User: The target is an ankyrin repeat protein from Strongylidae.

Target sequence: MSIELLKRAPVGLKLTRNRSSVDRPLFAVMDAKNRIPLHYAMKYGNYEPTKVLLSQPGAELCLTWRDKDEMTPLHFAAANGKNTCIEWVLRNFNKISVNRRDSKGRSAGMLSLTSLSGPYWPLIQKSNIERCDSMGRGYLHRAVYSKCEDALRRILQKCSPNVK

Starting minibinder: SLDELIEEARDILRRSPNGEDAGLSLQEQYERARAKVYAVVDEAQKESVTDKQEDEIERLLDQLLELYIAAPAEALAAQ

Backbone model:
Amino acid sequence: MSIELLKRAPVGLKLTRNRSSVDRPLFAVMDAKNRIPLHYAMKYGNYEPTKVLLSQPGAELCLTWRDKDEMTPLHFAAANGKNTCIEWVLRNFNKISVNRRDSKGRSAGMLSLTSLSGPYWPLIQKSNIERCDSMGRGYLHRAVYSKCEDALRRILQKCSPNVK
Amino acid sequence: SLDELIEEARDILRRSPNGEDAGLSLQEQYERARAKVYAVVDEAQKESVTDKQEDEIERLLDQLLELYIAAPAEALAAQ
């Protein structure tokens, strides 16, 4: 299916307030996990499809789209260390919130911190490091598990001197 | 103030199609709401925000997303 078909509403669309996937533009059609194509483009780091899916005015709002686990496309990119896609998004869309929290209370910055590719510091720099996940664990807790040996030190430096 | 901007954005997203919004398409409603919500986001980037304010801003973005999706569907239905 071409990207241009992803931008169109289905032919013959009828007004039905209770229909979700049939009544939506193709870029907003959800699969069984409530994911749109942008979730997968960013999950796998597919840079050119990501750029195309975000090419229309207002499309940056799709970066806030939550799947069944309340994960956004940015959560998937961060968890999987797809930092080229993250860098491009942050450079081109400075009005998106990077602090959206999944069903476990985790931000994309928290997931980046413990990514197997190591933390992506430009994302973490923009993140609200004062918030905790649903278990009460914050960025400092996650820094202990990071693959980056400097992660704890850098998180401590970003925190105020009074943060424990 | 950020709280005043948040309340203005909540008000425009809450409006019914009677009164001030009578005759506006969903695309027009989206464009007006977008301006208010992005004013909130711009102001929030200039200062520290509380957890409550952050949650309210996220709720505003969720509502704006619903309008963004609905506006193209309305335009096609009007054909």
């Amino acid at each position: 299916m071409s990207i241009e078909l992803l931008k169109r509403a289905p032919v013959g669309l009828k007004l039905t307030r209770n229909r979700s996937s049939v009544d939506r533009p193709l870029f907003a059609v959800m699969d069984a996990k409530n994911r749109i194509p942008l979730h997968y483009a960013m999950k796998y780091g597919n840079y050119e499809p990501t750029k195309v899916l975000l090419s229309q005015p207002g499309a940056e709002l799709c970066l806030t789209w939550r799947d069944k686990d309340e994960m956004t496309p940015l959560h998937f990119a961060a968890a999987n260390g797809k930092n080229t896609c993250i860098e491009w998004v942050l450079r081109n869309f400075n009005k998106i919130s990077v602090n959206r929290r999944d069903s476990k209370g985790r931000s994309a910055g928290m997931l980046s911190l413990t990514s197997l590719s190591g933390p992506y510091w430009p994302l973490i720099q923009k993140s609200n490091i004062e918030r905790c996940d649903s278990m009460g664990r914050g960025y400092l807790h996650r820094a202990v598990y990071s693959k980056c040996e400097d992660a704890l030190r850098r998180i401590l430096q970003k925190c105020s001197p009074n943060v424990k | 103030s950020l709280d005043e901007l948040i309340e203005e954005a909540r008000d425009i997203l809450r409006r019914s199609p009677n009164g001030e919004d009578a005759g506006l398409s969903l695309q027009e409603q989206y464009e007006r709401a977008r301006a208010k919500v992005y004013a909130v986001v711009d102001e929030a980037q200039k200062e520290s925000v509380t957890d409550k304010q952050e949650d309210e801003i996220e709720r505003l973005l969720d509502q704006l997303l619903e309008l963004y999706i609905a506006a193209p569907a309305e335009a096609l239905a009007a054909q």

Reply: All structures and outcomes here are model predictions, untested by experiment.

User: The binder's Y38, in helix 2, hydrogen-bonds to the target's E60 and rests against its K95. What does Y38→N do?

Reply: It is predicted to destabilize the complex. N38 keeps no steady contact, probably being too short, and binder E58 loses its salt bridge to target R66.

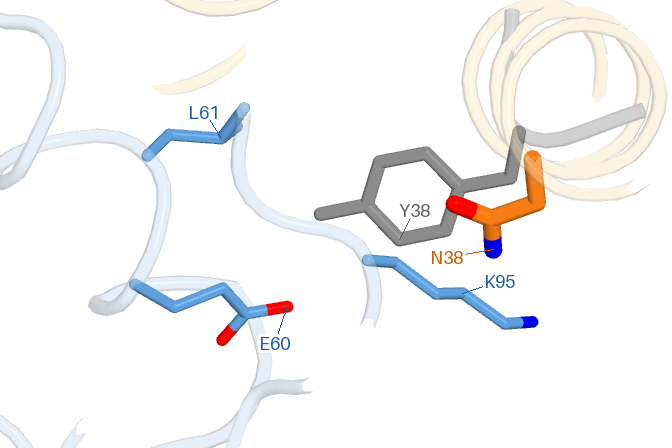
Y38→N near target E60, L61 and K95, with the old side chain gray, the new one orange and target residues blue. Throughout, dashed lines are the polar contacts of just the one model drawn; some don't hold up in repeat predictions, and the text doesn't count them.

User: Binder Y68, in helix 3, packs against target F27, G58, A59 and L61 and hydrogen-bonds to A59's backbone. What about Y68→H?

Reply: This variant ranks worse. It has no reliable pose, but a smaller, more polar ring plausibly suits this largely nonpolar patch less well.

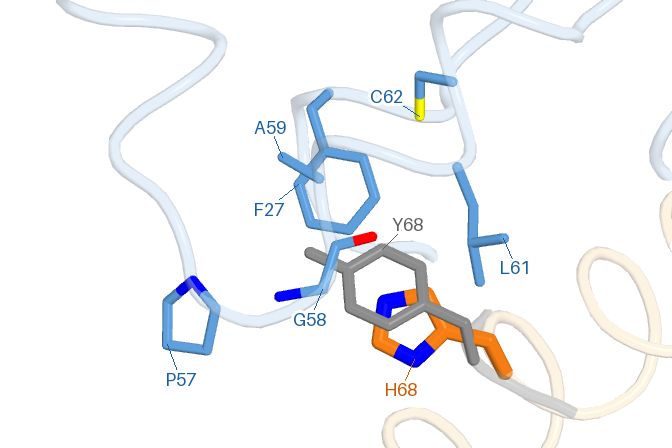
Y68→H beside target F27, G58, A59 and L61.

User: And Y68→T, at the same patch?

Reply: It is much less likely to bind, by the model. The placement is again uncertain; threonine presumably fills little of the ring's space.

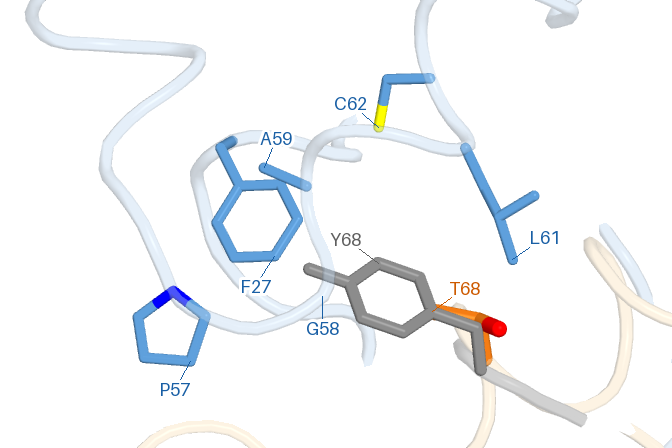
Y68→T beside target F27, G58, A59 and L61.

User: In helix 3, D55 forms a salt bridge with target R131, and I69 lies against target R24 and W65. What if D55→Y and I69→T come together?

Reply: The variant is expected to be a weaker binder, with no dependable pose. Losing either the charge or the nonpolar bulk could be responsible.

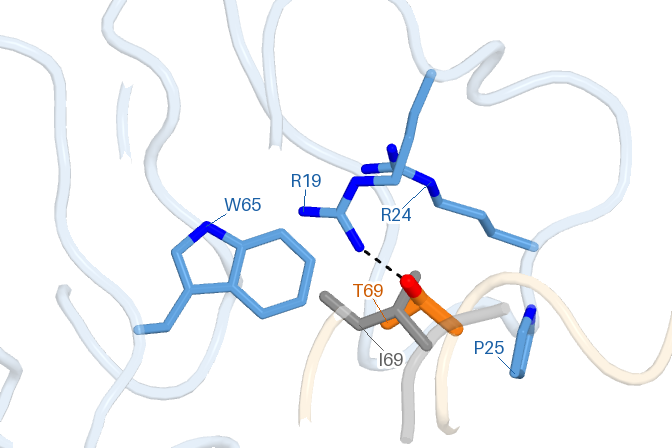
I69→T near target R24, P25 and W65.

User: Back at the tyrosine touching target E60 and K95, how does Y38→H fare?

Reply: It ranks far worse, and the model cannot place it with confidence. Together with the asparagine result, this suggests the site needs tyrosine's reach and broad ring.

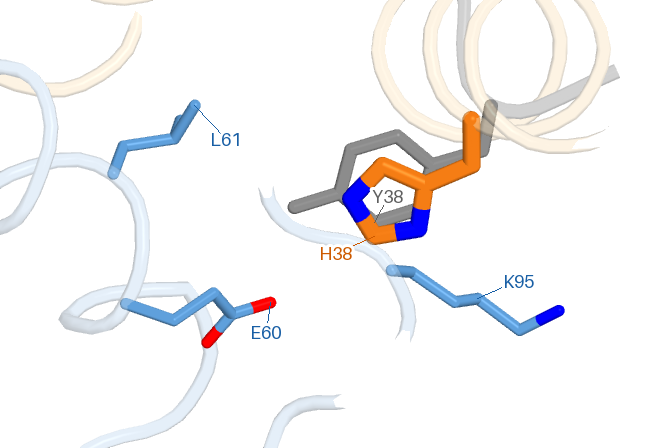
Y38→H near target E60, L61 and K95.

User: Binder D51, in helix 3, leans on target R131 and forms a salt bridge with it. What happens with D51→N?

Reply: The mutation is predicted to stabilize the complex, giving the best design so far. N51 gives up the salt bridge but stays against R131 and hydrogen-bonds to target N128, while binder E54 gains packing on target N99. With binder E54 and D55 already pairing with R131, a neutral amide may be more useful than another charge.

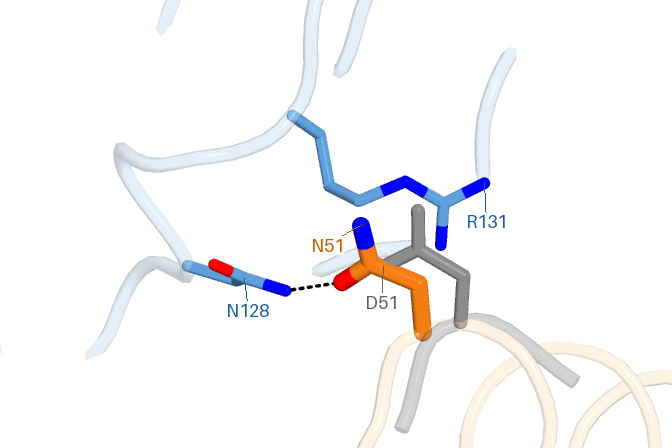
D51→N with target N128 and R131.

User: Building on that, what about V41→I with E66→P? V41, in helix 2, packs against target K95; E66, in helix 3, has no steady target contact.

Reply: This variant is more likely to bind, by the model, so both mutations carry forward. I41 still meets K95, P66 makes no lasting contact, and binder I69 picks up packing against target R24. Isoleucine may cover lysine's carbon chain better, while proline usually strains a helix, but their effects cannot be separated.

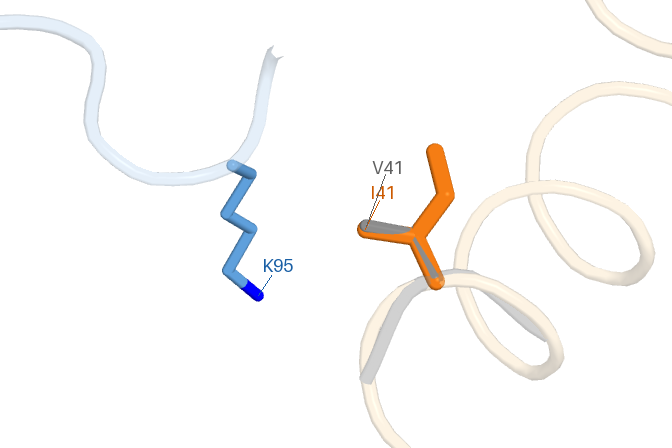
V41→I beside target K95, with the old binder laid onto the new pose.

User: P17 sits in a binder loop with no steady target contact. What does P17→E change?

Reply: The variant ranks about the same and is not kept. The pose shifts, and E17 only grazes target A9, probably too lightly to matter.

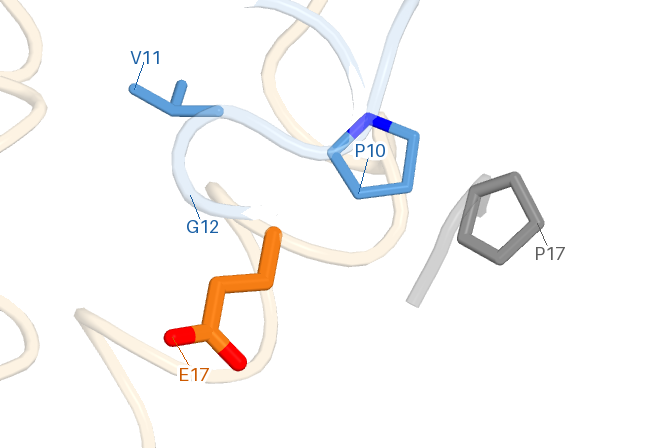
P17→E near target P10, V11 and G12, with the old binder laid onto the new pose.

User: Binder E54, in helix 3, hydrogen-bonds to target N99 and N128, packs on N99 and pairs with R131. How about E54→L?

Reply: A much weaker binder is expected. In a shifted pose, L54 lies against N128 and R131, and binder D42 gains packing on target K95. That apparently cannot replace the hydrogen bonds and salt bridge.

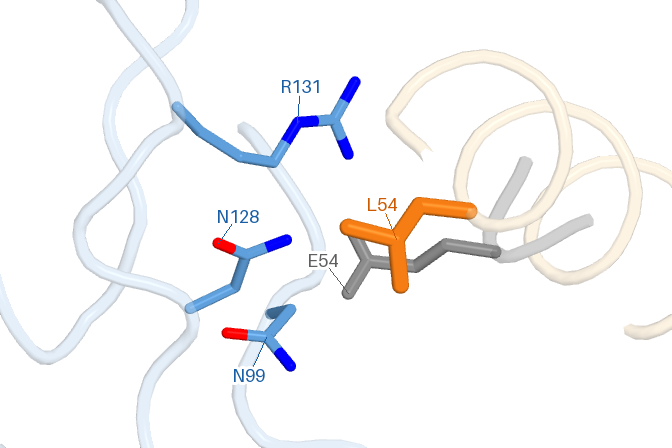
E54→L among target N99, N128 and R131.

User: One helical turn along, E58 forms salt bridges with target R66 and R100, also packing against R100 and hydrogen-bonding to its backbone. What about E58→Y?

Reply: Predicted stability is essentially unchanged, so E58 stays. The binder shifts, with Y58 packing against target I96, N99 and R100 and hydrogen-bonding to the backbones of I96 and R100. These contacts may offset the lost salt bridges.

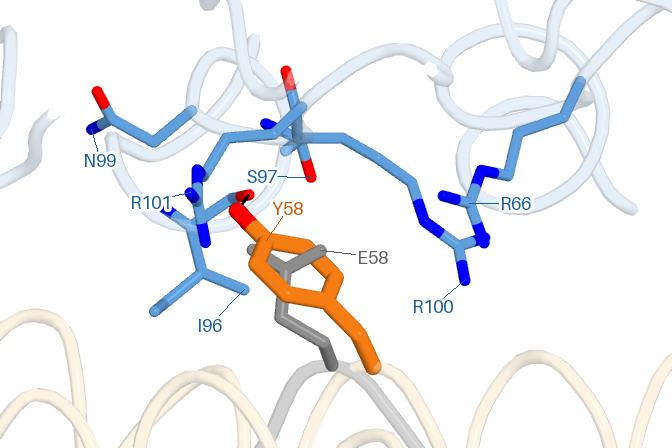
E58→Y among target R66, I96, N99 and R100.

User: I12, in the binder's helix 1, makes no steady target contact. Does I12→M matter?

Reply: The variant is about as likely to bind, by the model, and is set aside. M12 also stays off the target, which may explain this, although binder I69 loses its packing on target R24.

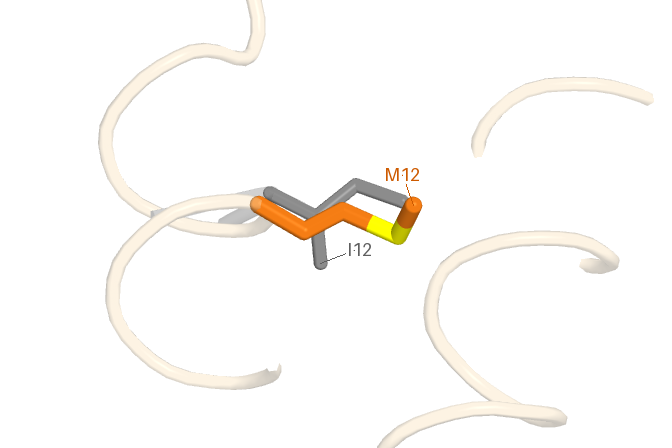
I12→M, with no target residue close enough to draw.

User: The binder's L61, in helix 3, just brushes the target's L61, T64 and R100. What follows from L61→E?

Reply: It is predicted to destabilize the complex severely. E61 forms a salt bridge with R100 and binder I69 reaches target P25, but the pose shifts: binder Y38 loses target E60 and K95, and binder Y68 loses target F27. A charge beside the target's leucine seems to unsettle the surrounding packing.

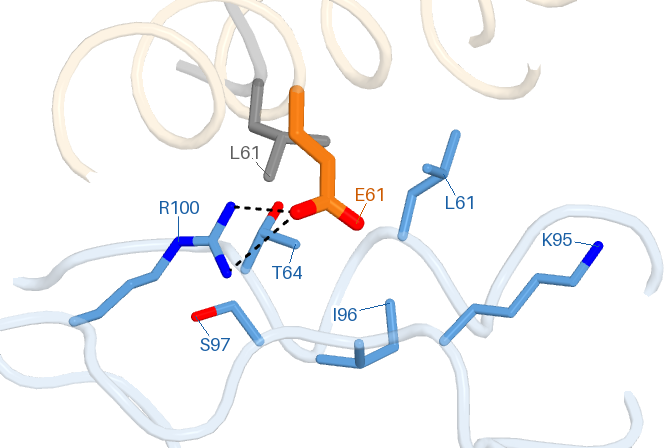
L61→E near target L61, T64, K95 and R100.

User: Binder I41 rests against target K95. What about I41→T?

Reply: That ranks worse than the best design so far. The pose moves and binder L61 settles against target T64, but T41 hardly reaches K95. A smaller, polar side chain probably covers the lysine poorly.

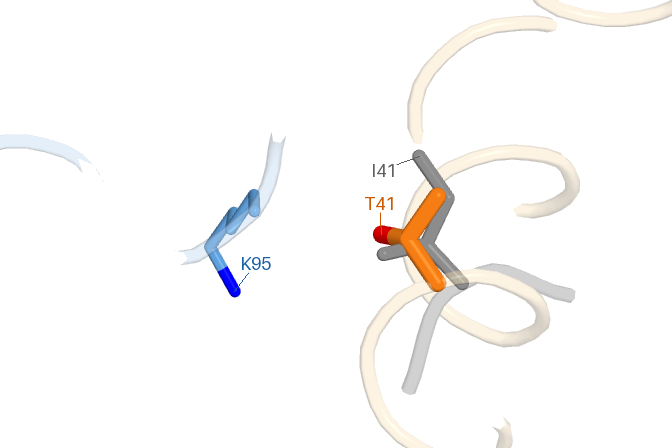
I41→T beside target K95.

User: Binder R34, in helix 2, forms a salt bridge with target E60. How does R34→W do?

Reply: By the model, binding becomes far less likely. No trustworthy pose emerges, though losing the positive partner for E60 and adding a bulky ring are both plausible causes.

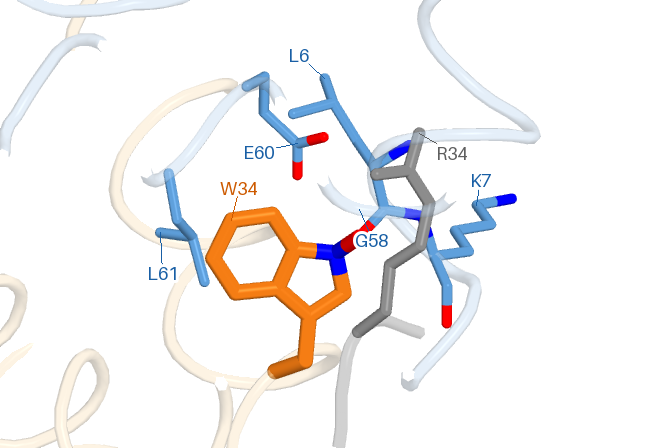
R34→W near target G58, E60 and L61.

User: P72, in helix 3, only lightly touches target P25. What does P72→Q do?

Reply: This is expected to be a stronger binder and becomes the best design so far. Q72 and binder I69 both gain packing on target F27, and binder Y38 gains target L61. Replacing proline may regularize the helix while supplying a longer side chain.

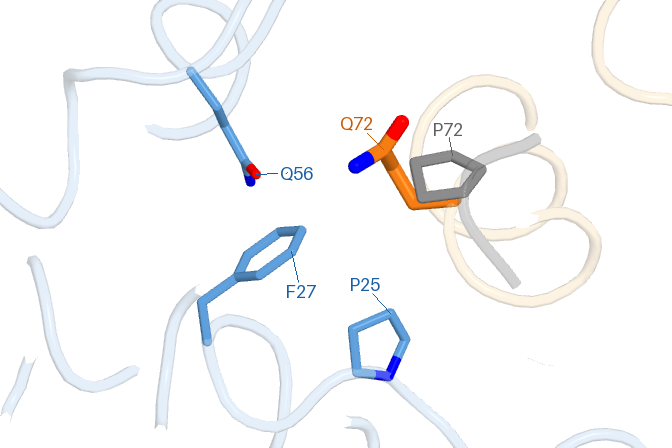
P72→Q near target P25, F27 and Q56.

User: In this design, loop residue P17 still has no steady target contact. What does P17→E do here?

Reply: The ranking hardly moves, and P17 stays. E17 makes no lasting contact, and binder I69 loses target R24, a contact that seems to matter little.

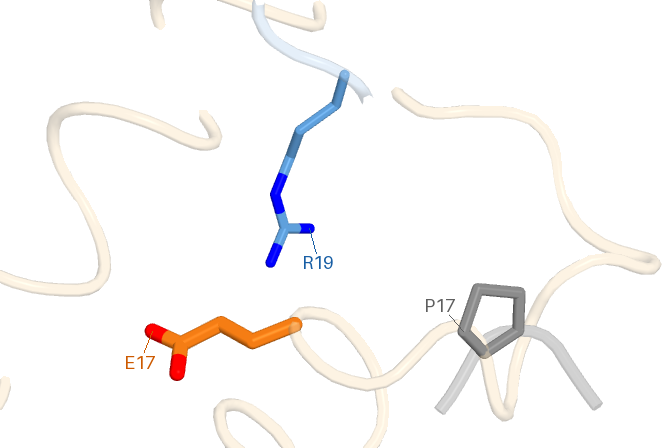
P17→E near target R19, with the old binder laid onto the new pose.

User: Binder Y68 still packs on target F27, G58, A59 and L61 and hydrogen-bonds to A59's backbone; I69 now touches target R24, F27, A28 and W65. What about Y68→F with I69→L?

Reply: Together they are predicted to destabilize the complex. F68 keeps only G58 and L61, and L69 only W65. Binder Y38 also loses target L61, and binder Q72 loses F27. The missing hydroxyl, leucine's different branching, or both may be responsible.

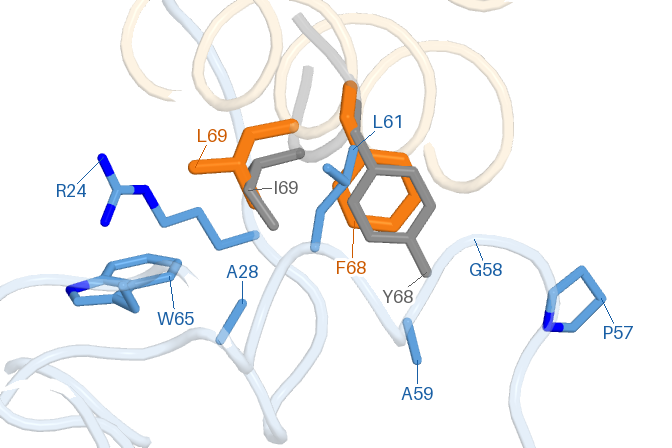
Y68→F and I69→L near target R24, A28, G58, A59, L61 and W65.

User: Which design is best overall?

Reply: The one carrying V41→I, D51→N, E66→P and P72→Q. It ranks far better than the start, with a confidently predicted interface.

Final sequence: SLDELIEEARDILRRSPNGEDAGLSLQEQYERARAKVYAVIDEAQKESVTNKQEDEIERLLDQLLPLYIAAQAEALAAQ

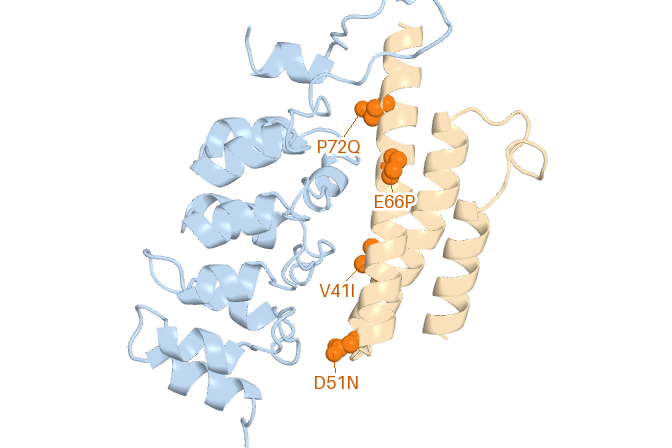
The final complex, target pale blue and binder pale orange, with side chains that differ from the start as orange spheres.

User: What does this target want from a binder?

Reply: The predictions favor nonpolar packing flanked by polar and charged partners, supplied by helices 2 and 3. Binder Y30, L64, L65 and both Y38 and Y68 gather around target L61, with those last two also hydrogen-bonding to target E60 and A59's backbone, respectively. Binder I69 and Q72 cover target F27, while binder A73 and L76 extend the contact to target P25.

Target E60 favors arginine at binder position 34, and target K95 is met by a nonpolar residue at 41 and an acid at 42. Binder acids at 54, 55, 58 and 62 face target R131, R100 and R66, though 58 also tolerates tyrosine. At binder position 51, asparagine is preferred to aspartate.

The predictions argue against smaller, polar replacements at binder positions 38, 41 and 68, tryptophan at 34, leucine at 54, a negative charge at 61 and proline at 72.